Editing a nanobody against a KaiB family protein

The surface this nanobody covers is mostly loops, bordered by bits of helix and strand, and rich in small or nonpolar side chains. It belongs to a circadian clock KaiB family protein from Alphaproteobacteria. The structures and binding outcomes here all come from computer prediction, and none has been measured.

Target sequence: MSRGSTDRPFFHLHLFIAGETPGAERALAQRARLIEALGPGVAIEIVDILQSPAKAEAAGVIATPTLSDESRTPPRRIVGDLSDAAKVIEFFSLPRRSTSA

Starting nanobody: QVQLQESGGGLVQAGGSLRLSCAASGTTSSIIFTGWYRQAPGKERELVAGISRSGSTNYADSVKSRFTISRDNAKNTVYLQMNSLKPEDTAVYYCAALVLGKYLILYWGQGTQVTVSS

A model of the two together, with the target as the first chain:
């Protein structure tokens, strides 16, 4: 029936965490579940501020965990709880995974 | 809020030793990690050594066996003992503390210069 195009703008987000803390572990698990709900063309790079403090400073990120889309002006961020994947996807206007795939 | 004050930097000959101190004030009971970082000219700031609240330590490969991080809880002070110093260790050394509150926030000191002459 349809041969829809799957070309989409690339979305590159950063998940800022701090070390191997319980909060960081929860954020990483939430990232994994978010990726399962996402369509193609989305990358969520992990940035550990203990290992890469310059990246946090450049982004103006003070608190962790923080999920940030630095490609926008102004940048958009969610600080703290990322457990509701649907709300995260809506907030960043990200492509959803096709349920008919 | 946490404030960090580094001390102990200076000029030392290669092969020598230096001890850096990082004194913390403020809500120090919420510190869960303290690290020493360094930044050489033209390079990014890198983690040199860290110590967790439980006392677990880690070190950059370039300083392993030469540097030792330790903590004196009574003085709220973390130390970096630097032995067998090399010119490559020349940098500004920064103390950083990860503080647990509603969120995790990394606080920084002002830095102390270490210069190792050949």
């Amino acid at each position: 029936m349809s041969r829809g195009s799957t070309d989409r703008p690339f979305f590159h987000l950063h998940l800022f965490i701090a070390g191997e803390t319980p909060g960081a572990e929860r954020a990483l698990a939430q990232r994994a579940r978010l990726i399962e709900a996402l369509g193609p063309g989305v990358a969520i790079e992990i940035v550990d501020i203990l290992q890469s403090p310059a990246k946090a400073e450049a982004a103006g990120v003070i608190a962790t965990p923080t999920l940030s889309d630095e490609s926008r002006t102004p940048p958009r961020r969610i600080v703290g709880d990322l457990s509701d994947a649907a709300k995260v996807i809506e907030f960043f206007s990200l492509p959803r995974r096709s349920t008919s795939a | 809020q946490v404030q960090l004050q580094e001390s102990g930097g200076g000029l030392v000959q290669a092969g020598g030793s230096l001890r850096l101190s990082c004194a913390a004030s403020g809500t120090t009971s919420s510190i869960i990690f303290t690290g020493w970082y360094r930044q050489a000219p033209g390079k990014e700031r890198e983690l040199v050594a860290g110590i967790s609240r439980s006392g677990s330590t880690n070190y950059a490969d370039s300083v392993k066996s030469r540097f030792t991080i330790s903590r004196d809880n009574a003085k709220n002070t973390v130390y970096l003992q630097m032995n067998s110093l090399k010119p490559e260790d020349t940098a500004v050394y920064y103390c950083a503390a990860l503080v647990l509150g509603k969120y995790l926030i990394l606080y920084w000191g002002q830095g102390t210069q270490v210069t190792v002459s050949s």

Numbering runs sequentially along each chain, with no antibody scheme. Every edit is in the binder, and each mutant is built on and compared with the reference, the best design so far.

The first mutant combines F33→Y in CDR1 with Y103→N in CDR3. F33 rests on the target's L50, while Y103 lies across its A63, V79 and G80. Can I order this pair without worrying about losing binding?

Result: No, binding is predicted to drop. Y33 still meets L50, but N103 only grazes the target's A63, T64, P65, V79 and G80. The lost ring is a plausible cause, though the edits are not separated here.

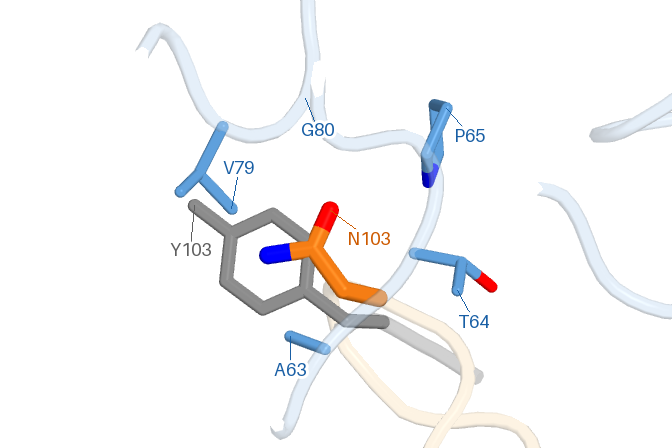
Y103→N beside target A63, T64, P65, V79 and G80, with the old side chain gray, the new one orange and the target's residues blue. Dashes in these pictures mark polar contacts in a single prediction; only those that persist from model to model count as bonds in the text.

What happens when the binder carries Y103→N alone, replacing the ring over the target's A63, V79 and G80?

Result: Predicted binding deteriorates sharply. N103 again skims the patch, and a new contact between binder E44 and target A54 does not compensate. This version of the loop seems to depend on the ring, and F33→Y apparently softened the previous loss.

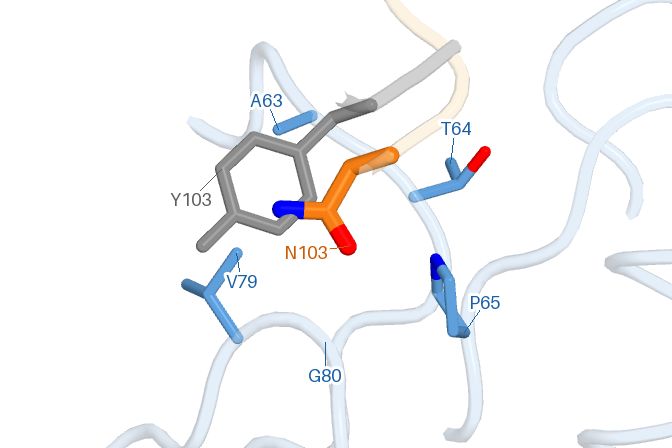
Y103→N near target A63, T64, P65, V79 and G80.

L106, in CDR3, sits against the target's I49 and L50. True or false: the L106→F mutant binds less tightly than the reference.

Result: True, by a wide margin in the prediction. The binder has no reliable placement, so there are no new contacts to read. Phenylalanine keeps the hydrophobic character, which suggests that shape matters here.

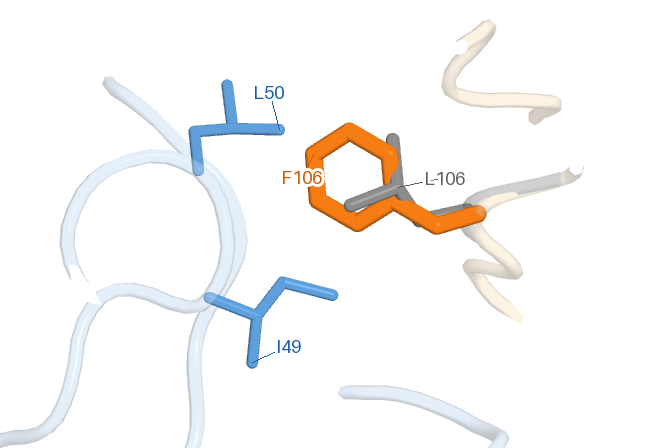
L106→F laid onto the earlier design's pose, with target I49 and L50.

Another CDR3 leucine, L98, touches the target's A18 and L50. Does L98→Y hurt binding?

Result: Yes, it is predicted to hurt badly, leaving the binding position uncertain. A long ring with a polar tip may fit poorly between these nonpolar neighbours.

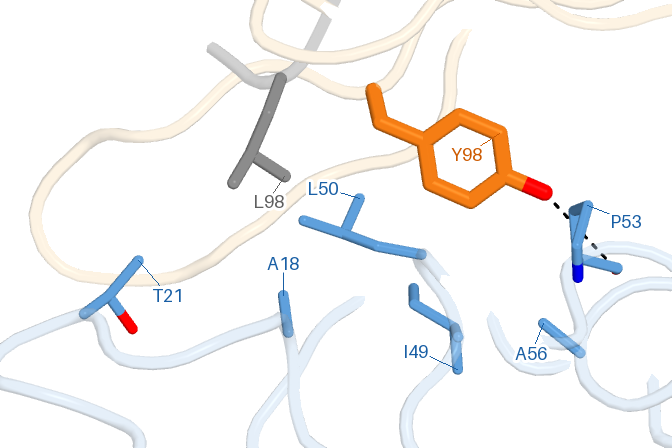
L98→Y with target A18, T21, I49, L50, P53 and A56.

Y103→W enlarges the binder's ring over the target's A63, V79 and G80. Is it deleterious?

Result: Yes, the modelled binding is weaker. Tryptophan reaches the same residues, so the contacts do not explain the decline.

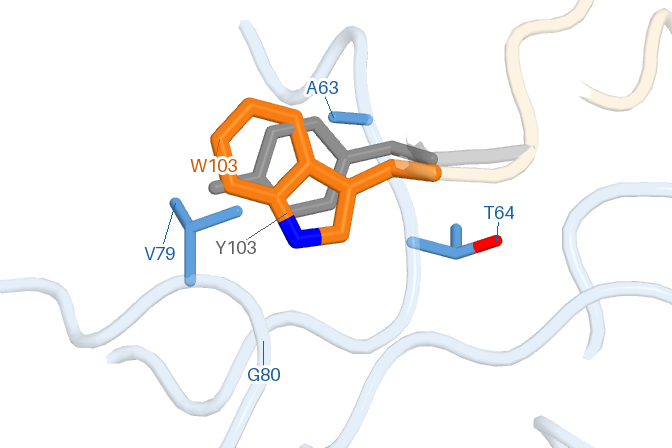
Y103→W with target A63, T64, V79 and G80.

In CDR1, F33 leans on the target's L50. Can I order F33→W without risking binding?

Result: Yes, binding is expected to improve, and this mutant becomes the reference. W33 keeps the same partner, and its broader ring probably buries more of that leucine.

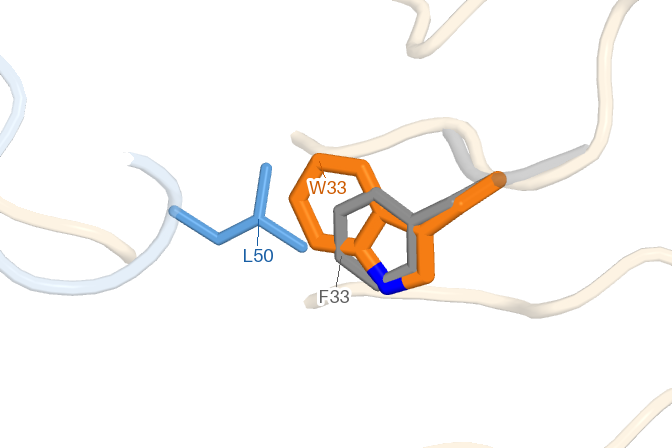
F33→W next to target L50.

Binder Y103 covers the target's A63, V79 and G80, and its CDR3 neighbour I105 also presses on A63. What happens with Y103→W and I105→A together?

Result: Predicted binding falls steeply. W103 keeps V79 and G80 but loses A63, A105 merely brushes the target's I62, and binder L104 lets go of target A18. Y103→W cost less on its own in the earlier background, so shortening I105 likely adds to the damage.

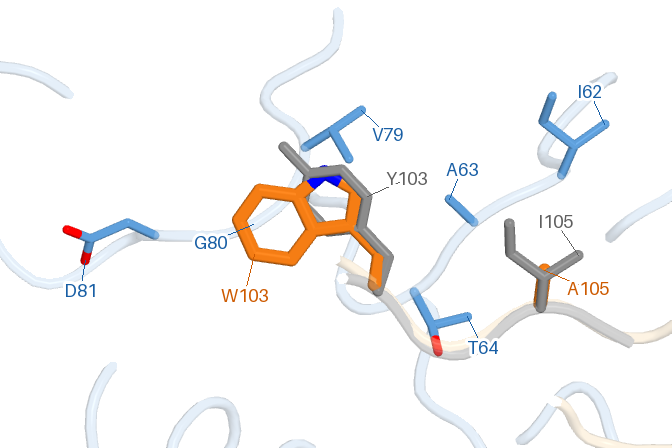
Y103→W and I105→A with target I62, A63, T64, V79, G80 and D81.

L106→V shortens the side chain that meets the target's I49 and L50. True or false: this mutant binds less tightly than the reference.

Result: True, it is predicted to bind much less tightly, with no dependable docking position. Valine may fall short where phenylalanine was too bulky.

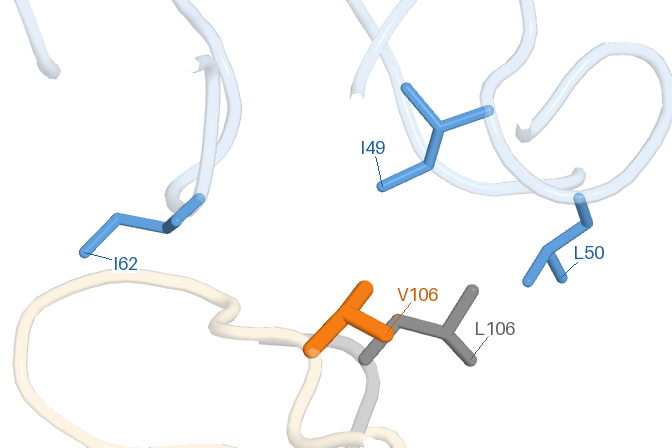
L106→V with target I49, L50 and I62.

L104, in CDR3, touches the target's A18 and T21, while its backbone hydrogen bonds to both the backbone and side chain of T64. Does L104→N hurt binding?

Result: No, it helps in the prediction, and N104 joins W33 in the reference. Asparagine gives up the nonpolar contacts, keeps the T64 bonds and adds a hydrogen bond to T21. This spot seems to reward a side chain that can pair with a polar group.

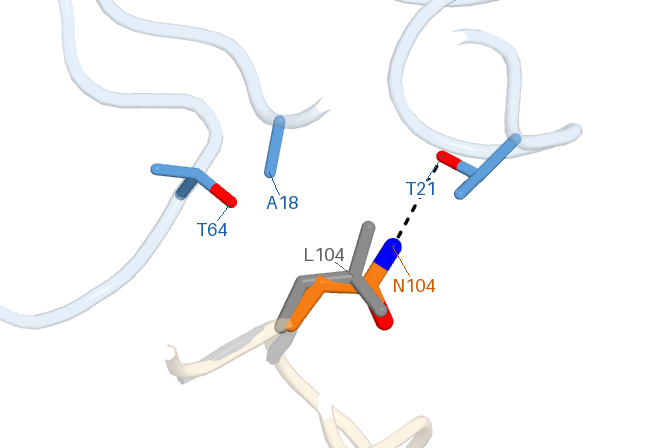
L104→N with target A18, T21 and T64.

The binder's R53, in CDR2, makes no lasting contact with the target. Is R53→K deleterious?

Result: No, it is predicted to be neutral, and the reference stays. Lysine keeps the positive charge and likewise finds no steady partner.

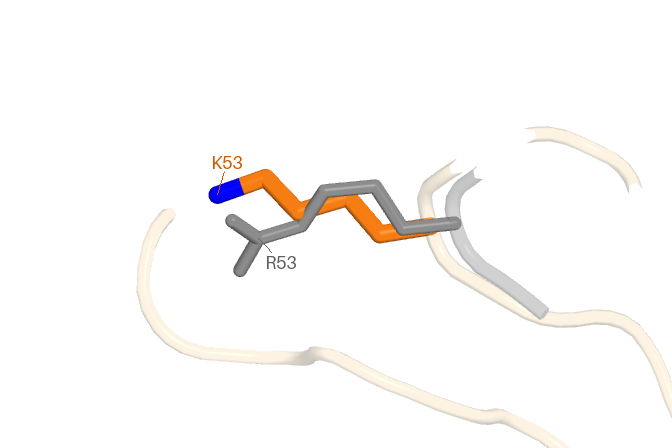
R53→K, with no target residue near enough to draw.

Binder L98 meets the target's A18 and L50, and L106 meets its I49 and L50. Can I order L98→Y with L106→I without losing binding?

Result: No, expect a large drop, with no trustworthy model of the complex. L98→Y was already very costly alone, so this says little about isoleucine at 106.

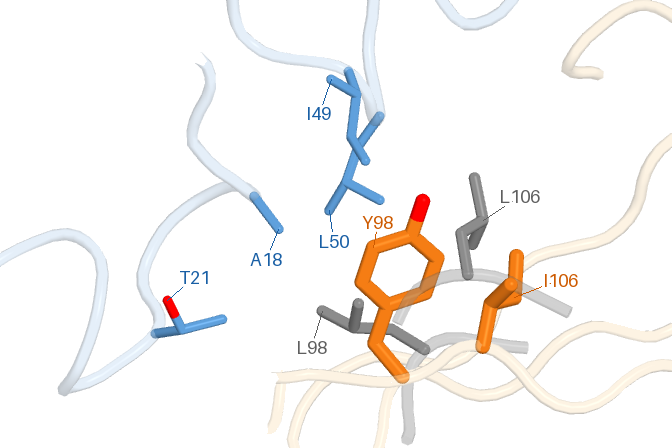
L98→Y and L106→I with target A18, T21, I49 and L50.

T28, in CDR1, has no stable hold on the target. What happens to binding with T28→V?

Result: Predicted binding stays level, and the edit is not kept. Swapping a hydroxyl for a methyl creates no steady contact, which probably explains the indifference.

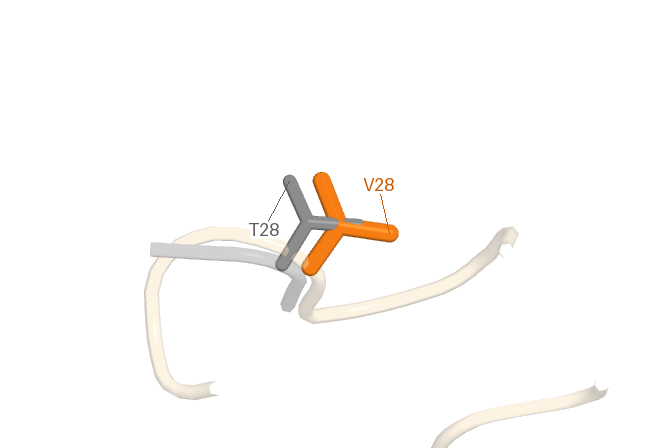
T28→V, with no target residue within drawing range.

The next mutant pairs Y103→N with N104→Y. Y103 covers the target's A63, V79 and G80, while N104 hydrogen bonds to its T21 and T64. True or false: this pair binds less tightly than the reference.

Result: False; it is predicted to bind more tightly, and both edits enter the reference. N103 makes only glancing contact, as before. Y104 lies against the target's T21 and G23, hydrogen bonds to the G23 backbone and keeps the backbone pairing with T64, though the bond to the T64 side chain goes. Since Y103→N was so costly beside L104, the new ring plausibly makes up for the old one. N104→Y is not tested alone, so the gain belongs to the pair.

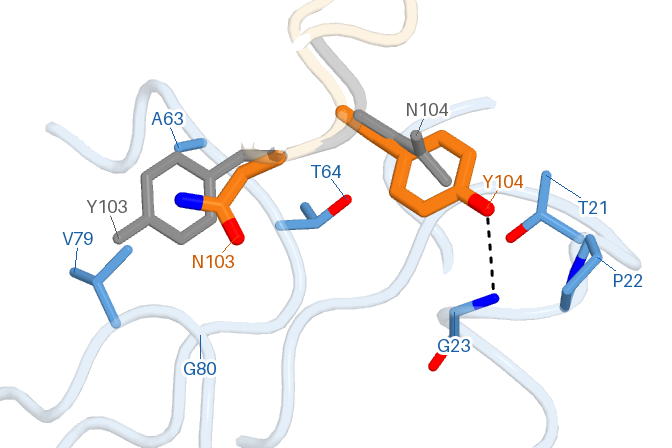
N104→Y and Y103→N with target T21, P22, G23, A63, T64, V79 and G80.

Neither R53 nor N58, both in CDR2, holds on to the target. Does R53→K with N58→K hurt binding?

Result: No, computed binding is essentially unchanged, and neither edit is kept. Neither lysine settles against the target, so the added charge seems to matter little.

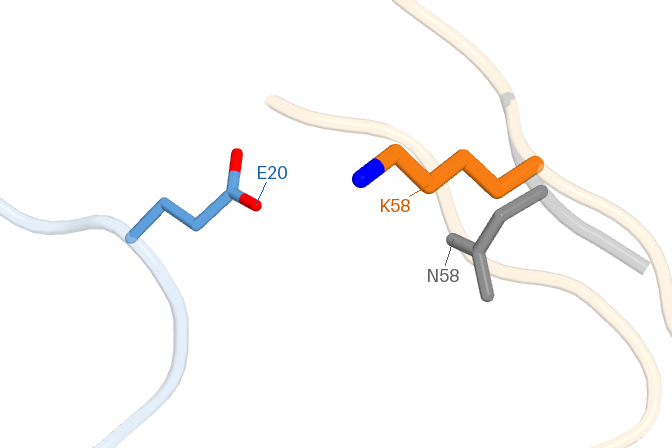
N58→K with target E20.

Is N58→K deleterious by itself, at a binder position with no regular target partner?

Result: No, it is predicted to be neutral, and the reference stands. K58 again forms no lasting contact, consistent with the double mutant.

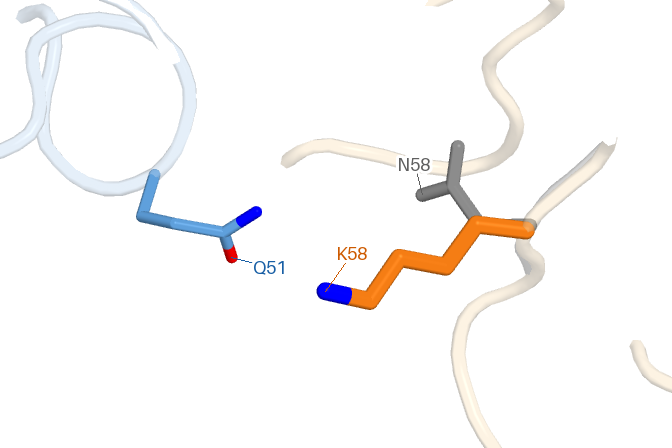
N58→K with target Q51.

L98→A trims the side chain that touches the target's A18 and L50. Can I order it without worrying about binding?

Result: No, predicted binding drops heavily, and the binder's placement becomes unreliable. Alanine probably leaves a gap. With tyrosine also faring poorly, the site appears to want a medium-sized nonpolar side chain.

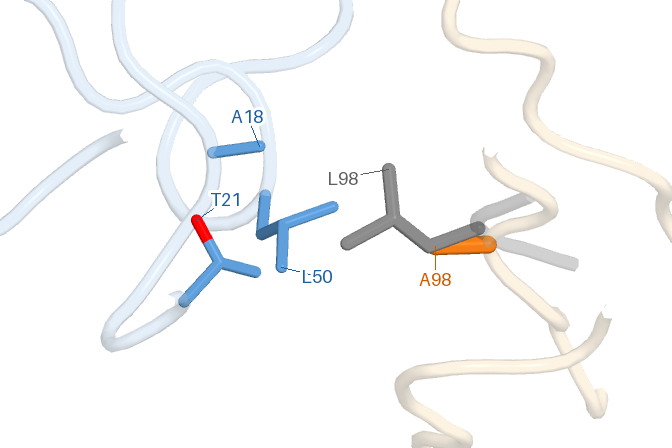
L98→A with target A18, T21 and L50.

Binder Y104 engages the target's T21, G23 and T64, and L106 rests on its I49 and L50. What happens with Y104→N and L106→F together?

Result: Modelled binding deteriorates greatly, and no convincing arrangement emerges. L106→F did the same alone and could account for this, leaving the share of Y104→N unclear.

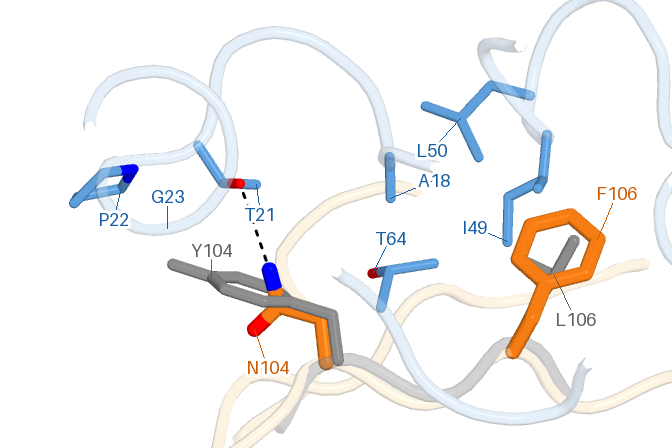
Y104→N and L106→F with target A18, T21, P22, G23, I49, L50 and T64.

Now Y104→N comes with I32→V in CDR1. I32 only just reaches the target's T21, while Y104 lies on T21 and G23 and bonds to the G23 and T64 backbones. True or false: this mutant binds less tightly than the reference.

Result: True, predicted binding is weaker. V32 still grazes T21, and N104 restores its hydrogen bonds to T21 and T64 but leaves G23. Binder L100 gains contact with target T21 and N103 with A63, while L98 loses L50. Having no ring at either 103 or 104 is the likelier cause, although I32→V cannot be ruled out.

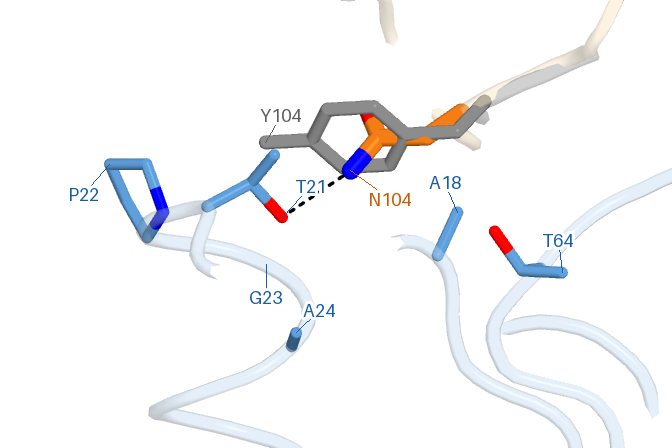
Y104→N with target A18, T21, P22, G23, A24 and T64.

R53 and T57, in CDR2, both lack steady contact with the target. Does R53→K with T57→I hurt binding?

Result: No, predicted binding is about the same, and the reference is retained. Neither new side chain engages the target.

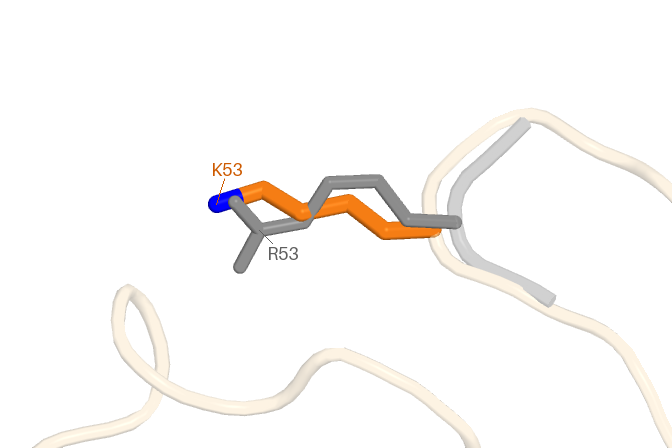
R53→K, with no target residue close enough to show.

The best design overall carries F33→W, Y103→N and L104→Y relative to the start. It is predicted to bind far better than the starting nanobody, with a confidently modelled interface.

Final nanobody: QVQLQESGGGLVQAGGSLRLSCAASGTTSSIIWTGWYRQAPGKERELVAGISRSGSTNYADSVKSRFTISRDNAKNTVYLQMNSLKPEDTAVYYCAALVLGKNYILYWGQGTQVTVSS

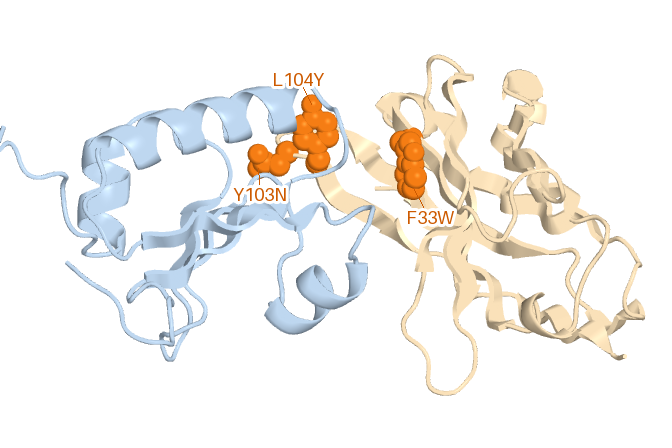
The final complex, with the target pale blue, the binder pale orange and the side chains that differ from the start as orange spheres.

The predictions favor a nonpolar cluster around the target's L50: tryptophan at binder position 33, and leucines at 98 and 106 that also reach target A18 and I49. Two framework residues, never edited, complete it. Y37 hydrogen bonds to the L50 backbone and touches L50 and P53, and W108 also rests on P53.

Further along CDR3, they favor keeping I105 against target A63 and the backbone of 104 paired with T64. The side chain at 104 does best when it can hydrogen bond, especially as a tyrosine reaching target T21 and G23 with asparagine at 103.

The changes they disfavor are enlarging or shrinking either leucine, putting tryptophan at 103, with or without alanine at 105, and leaving both 103 and 104 without a ring. The edits tried at 28, 53, 57 and 58, which make no steady contact, offer no predicted gain.